# Minibinder swaps against the DUF3558 domain-containing protein from Nocardia asteroides

Target sequence: MRAWRAAVLAVTMVGVAGGCSDPEPVQTAPTSSGTTVATTSADPSAGLWDPCTLPDSAISAAGLNTSTKEKDVAGVAFEGWKVCGWQDSGKTYTLTAASTTHTLADARARTDYTSFAETTLGTHRALVSRPIGASHDLACYFSIEVGTGLVEFDVQNRASVKTAGDPCAEVQRLSEAFEPYLPSK

Starting binder: MISLEKVKEALKRIIKRAAKEKGKEAVMEYESELEEFIDSYNIKSNPYEIVENLLEIKRRILQ

Modelled complex:
Amino acid sequence: MRAWRAAVLAVTMVGVAGGCSDPEPVQTAPTSSGTTVATTSADPSAGLWDPCTLPDSAISAAGLNTSTKEKDVAGVAFEGWKVCGWQDSGKTYTLTAASTTHTLADARARTDYTSFAETTLGTHRALVSRPIGASHDLACYFSIEVGTGLVEFDVQNRASVKTAGDPCAEVQRLSEAFEPYLPSK
Amino acid sequence: MISLEKVKEALKRIIKRAAKEKGKEAVMEYESELEEFIDSYNIKSNPYEIVENLLEIKRRILQ
């Protein structure tokens, strides 16, 4: 069994909603054809800060390679998330930056993370953590509370690089460098 | 609910890029692990965990 066992708690059940009955006629507000196209009132990503908007000058100054920028998860967008990634110029680690509608409480509840430490970044509450079952030097996650949920910065060292630094020191340095661009609390 | 179709699409793109960058044998090394991920994914999984797990898989396979 790999290190990540699904610890299932399935039981919230009743989800009933299973009926799906339908949301009801909420689309009645405006009306033209296409009007409901933006019924995206249900688009949980609409208010999230997009980390791909970090300026190339800030990315380059932080030691990341702007030509390695990649949006979302292999180009696939997920509702409630905006994701962007870069490799550092020395090819020793990858940074992933993500905005999500999930909360610090959700991050603290992850059973596949460990070494939680509460901290702050500027005026934001924040949480540092590492993956369970990995070497201490593999990765470090910095989850930062913002008004729409979290912004997370994740540094993962390349396994083939023996001289990679401490990923928690690196993720903290990058989070501090990008803090001026984060959305407000 | 996170769409299973989007999860499969993301995995397909990760696998395609890994085959291009590291060769087919590298992808075959991960095949059973990817099948276990999809099997354990089941629509009852927590959406926060699903996206984070996809990012972790992407980082592990593509480094």
């Amino acid at each position: 069994m790999r290190a990540w066992r699904a610890a299932v708690l399935a039981v919230t059940m009743v989800g009933v909603a299973g009926g799906c009955s339908d949301p009801e006629p909420v689309q009645t507000a405006p009306t033209s054809s296409g009007t409901t196209v933006a019924t995206t009132s249900a688009d949980p990503s609409a208010g999230l800060w997009d980390p791909c908007t970090l300026p190339d000058s800030a990315i380059s100054a932080a030691g990341l390679n702007t030509s390695t920028k990649e949006k979302d998860v292999a180009g696939v967008a997920f509702e409630g998330w905006k994701v962007c990634g870069w490799q550092d110029s020395g090819k020793t680690y990858t940074l992933t930056a993500a905005s999500t509608t999930h909360t610090l409480a959700d991050a603290r509840a992850r059973t596949d993370y460990t070494s939680f430490a509460e901290t702050t970044l500027g005026t934001h509450r924040a949480l540092v953590s590492r993956p369970i079952g990995a070497s201490h030097d593999l990765a470090c996650y910095f989850s930062i509370e913002v008004g729409t949920g979290l912004v997370e910065f994740d540094v993962q060292n390349r396994a083939s690089v023996k001289t990679a630094g401490d990923p928690c020191a690196e993720v903290q340095r990058l989070s501090e460098a990008f803090e001026p661009y984060l959305p407000s609390k | 609910m996170i769409s299973l179709e989007k999860v499969k699409e993301a995995l397909k793109r990760i696998i395609k890029r890994a085959a291009k960058e590291k060769g087919k044998e590298a992808v075959m090394e991960y095949e059973s692990e990817l099948e276990e991920f999809i099997d354990s994914y089941n629509i009852k999984s927590n959406p926060y965990e699903i996206v984070e797990n996809l990012l972790e898989i992407k980082r592990r396979i593509l480094q």

All structures and outcomes here were computed from models of the interface, not measured.

## Helix 3 and the flanking helix 2

Round 1 applied Y48W+E49D+R60Q to the starting binder, the first reference. Binder Y48 lay among target W81, H102, D106, A107, R110 and E152, hydrogen-bonding to H102 and E152. Binder E49 touched target R110, and R60 grazed target Q156. The variant was predicted to bind more weakly. The binder shifted and W48 lost both hydrogen bonds, which may have outweighed new bonds from D49 to target R110 and from Q60 to target W4.

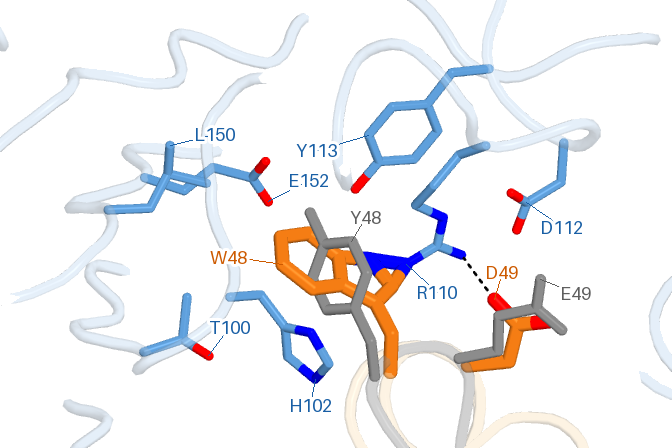
Y48W+E49D near target H102, R110, D112 and E152, with old side chains gray, new ones orange and target residues blue. In every panel, a dashed line is a polar contact in that particular model; the description keeps to bonds found in a majority of the models.

Round 2 tried E33Y+F37V+K58R. Binder E33 had no lasting contact, F37 rested on target W4, and K58 paired with target E70. Predicted binding weakened. In a shifted pose, Y33 hydrogen-bonded to the backbone of target A6, V37 met target L9, and R58 kept the salt bridge. These contacts did not explain the loss.

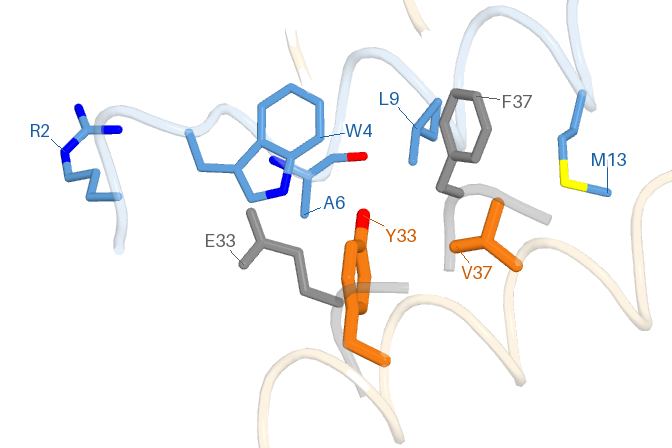
E33Y+F37V near target W4, A6 and L9.

Round 3, P47S+Q63N, replaced a proline that skimmed target W81 and H102 and a glutamine that skimmed target T94 and R158 to S160. This design was predicted to bind more tightly and became the reference. S47 hydrogen-bonded to target W81 and H102, while N63 settled against target R158. A small hydroxyl probably suited those rings, though either swap could have contributed.

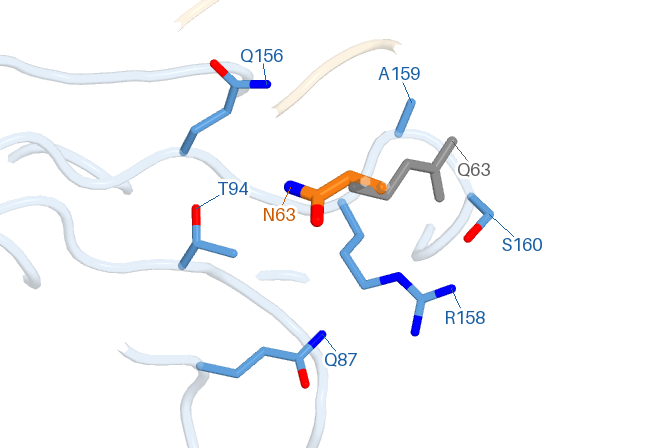
Q63N near target T94, R158, A159 and S160.

## Around target F78 and W81

In round 4, A10L+S47Y enlarged both the alanine lying against target V76 and F78 and the serine bonded to target W81 and H102. The variant was predicted to bind far more weakly, and it could not be placed reliably on the target. Crowding at either snug position was a plausible cause.

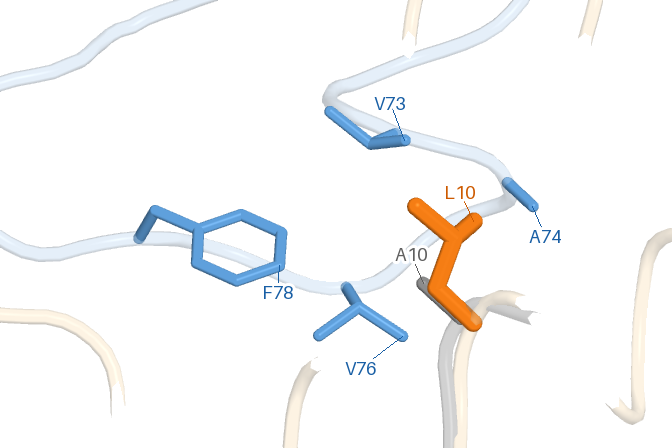
A10L near target V73, V76 and F78, with the variant laid onto the earlier design's pose.

Round 5 made L34I+V51Y. Binder L34 had no regular partner on the target, whereas V51 sat against target F78 and W81. Much weaker binding was predicted. I34 stayed out of contact, and Y51 touched target V73, W81 and V83 but not F78. The binder moved, breaking the bond from S47 to target W81 and parting L55 from target V83, which suggested that the ring was too large.

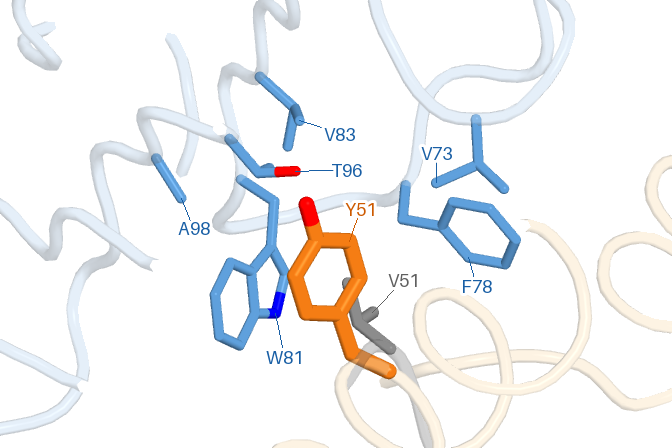
V51Y among target V73, F78, W81 and V83.

Round 6, V51W+N63T, changed the same valine along with the asparagine resting on target R158. This pair was predicted to bind far more weakly. W51 reached target F78, W81, V83 and A98, and the T63 backbone bonded to target R158, but the binder shifted and lost the same S47 and L55 contacts. Both aromatics at position 51 seemed to pry their neighbours loose.

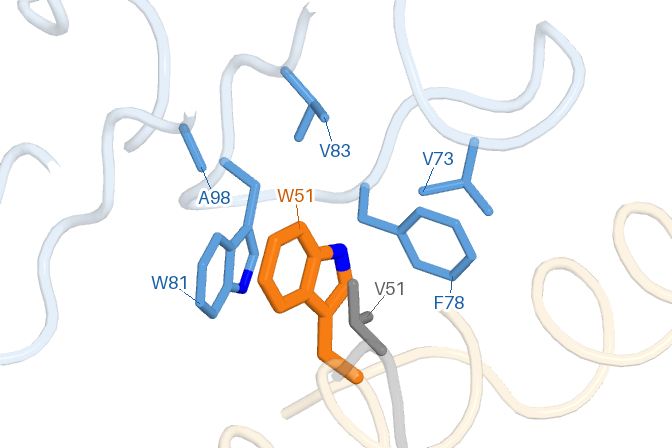
V51W among target F78, W81, V83 and A98.

## Helix 1 and the target's E70 to E79 loop

Round 7 combined R17A+E31K+E52A. Binder R17 formed a salt bridge with target E70, E31 had no stable contact, and E52 sat near the like charges of target E152 and D154. The prediction was for weaker binding. The pose moved, A17 and K31 held no contacts, and A52 only brushed target R110 and Y113. Losing the salt bridge may have cost more than relieving the repulsion gained.

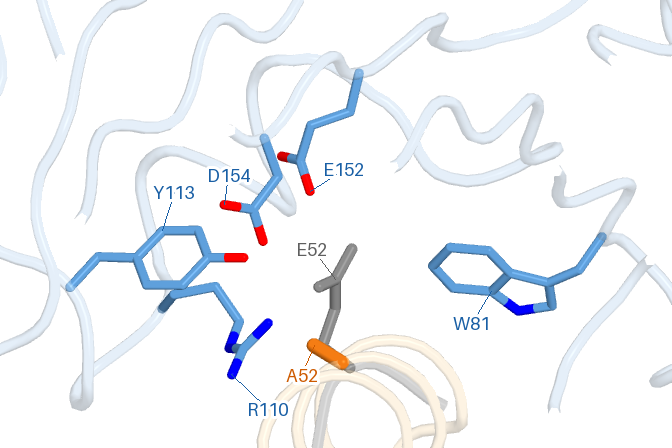
E52A near target R110, Y113, E152 and D154.

Round 8 introduced V7D+E31V, where V7 lightly touched target F78 and E31 was unengaged. The design was predicted to bind far more weakly, with no dependable placement from which to read contacts. A charge beside the phenylalanine ring, or a less stable binder helix, might have been responsible.

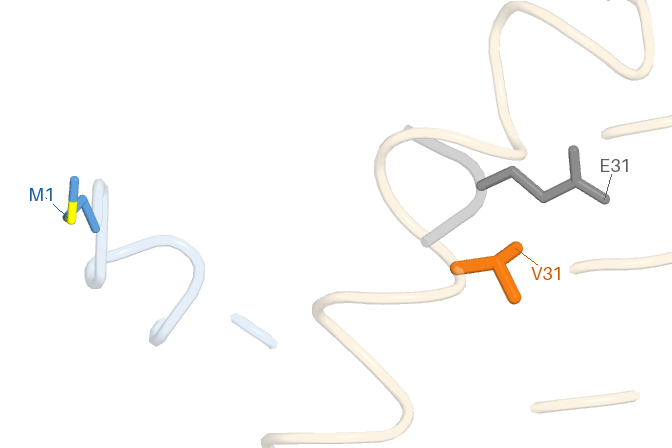
E31V with target M1.

Round 9 tested M1Q+F37I. Binder M1 grazed target E79, and F37 had no persistent contact in this reference. Tighter binding was predicted, so both swaps were carried forward. Neither new residue engaged the target, but the pose changed, bringing binder L54 onto target V73 and binder K22 near the like charge of target R158. Any benefit was probably indirect.

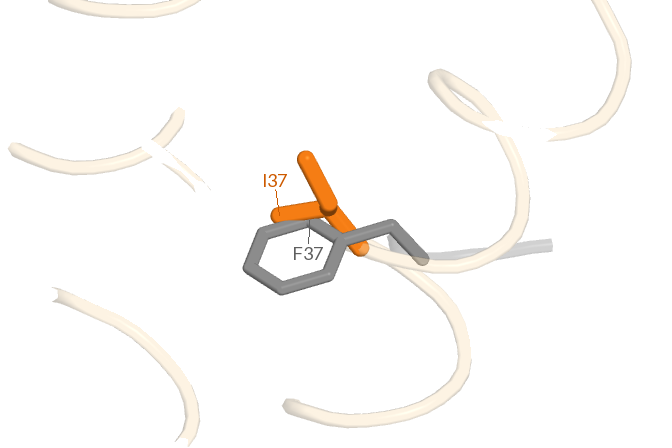
F37I, with the old binder laid onto the new pose and no target residue close enough to draw.

Round 10, R17N+E31N, returned to the arginine paired with target E70 and the free glutamate on helix 2. The result was predicted to bind more weakly. Neither asparagine held a target contact. As in round 7, the missing salt bridge was the likely reason, although position 31 also changed both times.

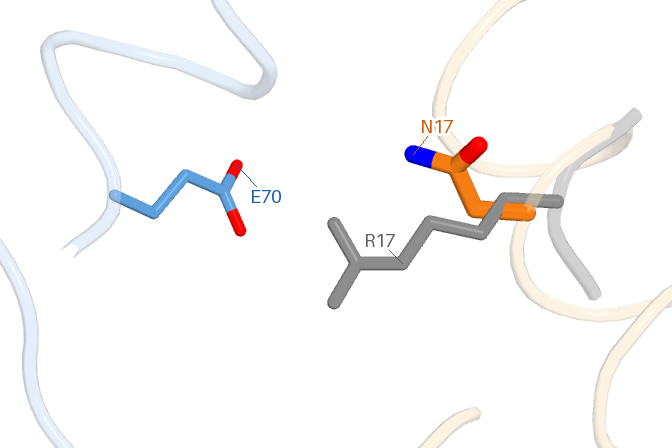
R17N with target E70.

Round 11 brought I2L+R13V. Binder I2 leaned on target F78, while R13 lay along target A74 and V76 and hydrogen-bonded to the backbone of A74 and G75. Modelled binding was weaker. L2 still met target F78, and V13 and binder I14 touched target A74. A valine side chain cannot donate hydrogen bonds, so the grip on the loop probably loosened.

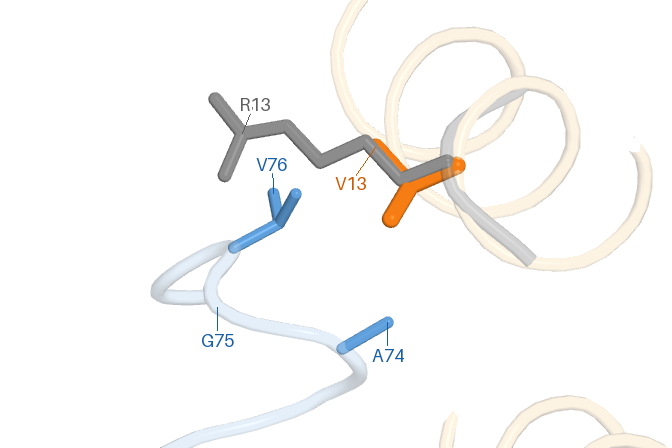
R13V beside target A74, G75 and V76.

## Helix 3 across the target's strands

Round 12 made Y48Q+E52K. Binder Y48 occupied its site between target W81, H102 and R110, and E52 touched target W81 near the acidic E152 and D154. The combination was predicted to bind more weakly. In a shifted pose, K52 formed salt bridges with both acids, but Q48 kept only its packing against target W81 and H102. The tyrosine's lost contacts and hydrogen bonds probably outweighed the improved charge match.

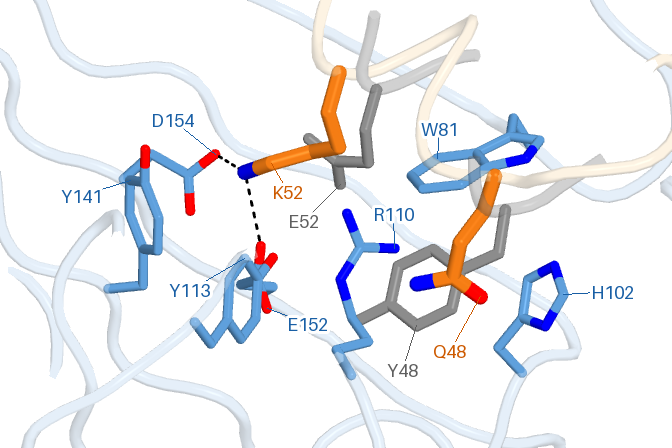
Y48Q+E52K near target W81, H102, E152 and D154.

Round 13 tried E36D+I43K+E52K. Binder E36 and I43 lacked lasting contacts, and E52 again faced the two target acids. This variant was predicted to bind more tightly and took over as the reference. K52 bridged to target E152 and D154 and lay against W81 and Y113, while binder Y48 added packing with target E152. D36 and K43 remained unengaged. Turning repulsion into attraction with the tyrosine intact was the likeliest explanation, though E52K was never tested alone.

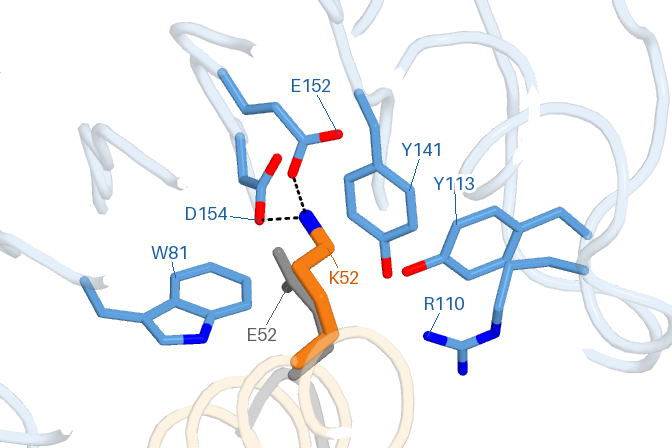
E52K among target W81, Y113, E152 and D154.

In round 14, L54N+N63K replaced the leucine covering target V73 and F78 and the asparagine against target R158. Predicted binding fell sharply. K63 still touched target R158, but N54 only skimmed the hydrophobic pair. The binder shifted, and its K6, N53 and L55 lost contacts with target A77, R110 and V83, respectively. A shorter, polar residue probably suited that patch poorly, and a lysine beside an arginine may have added to the cost.

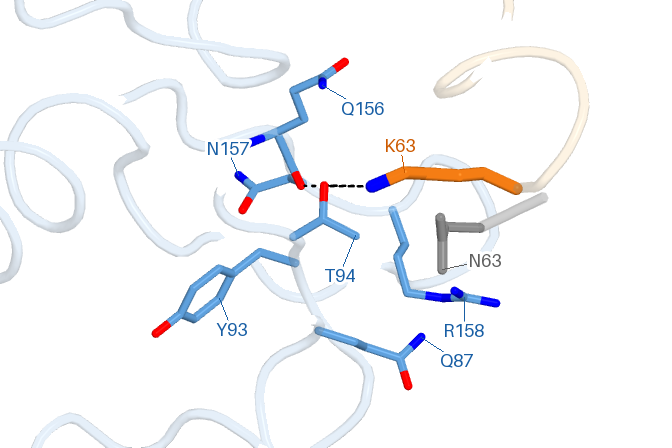
N63K near target T94, Q156 and R158.

Round 15, I2F+Y48R, altered the isoleucine on target F78 and the tyrosine bonded to target H102 and E152. The design was predicted to bind far more weakly. F2 touched target F78 and E79, but R48 met only target H102. Binder V7, S47 and N53 also lost contacts with target F78, H102 and R110, respectively. Arginine probably could not fill the tyrosine's site, and target R110 may have repelled it.

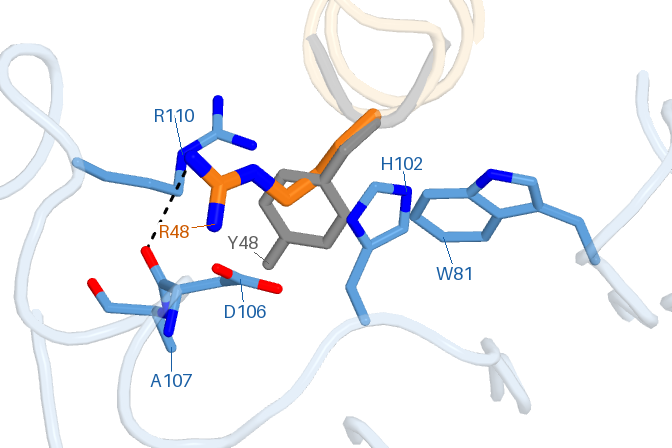
Y48R near target W81, H102 and R110, with the old binder laid onto the new pose.

## The whole interface

The best design came from round 13 and carried M1Q+E36D+F37I+I43K+P47S+E52K+Q63N. It was predicted to bind far more tightly than the start, with a confidently modelled interface.

Final binder: QISLEKVKEALKRIIKRAAKEKGKEAVMEYESELEDIIDSYNKKSNSYEIVKNLLEIKRRILN

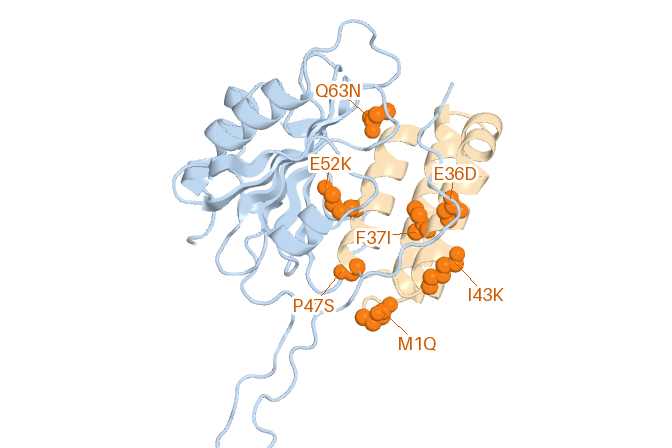
The final complex, with the target pale blue, the binder pale orange and side chains that differ from the start as orange spheres.

The predictions favored a binder anchored by helix 3, with a small hydrogen-bonding residue at 47, tyrosine at 48, compact valine at 51, and leucines at 54 and 55 over target V73, F78 and V83. Around that core they favored positive side chains: K52 and R59 at the target's E152 and D154 patch, R17 and K58 at target E70, and R13 along the backbone of target A74 and G75.

Because swaps always came in groups, the cautions for single positions were inferences. The predictions disfavored extra bulk at binder positions 10, 47 and 51, polar or charged residues at 7 and 54, loss of the arginines at 13 and 17, and every tested replacement of Y48.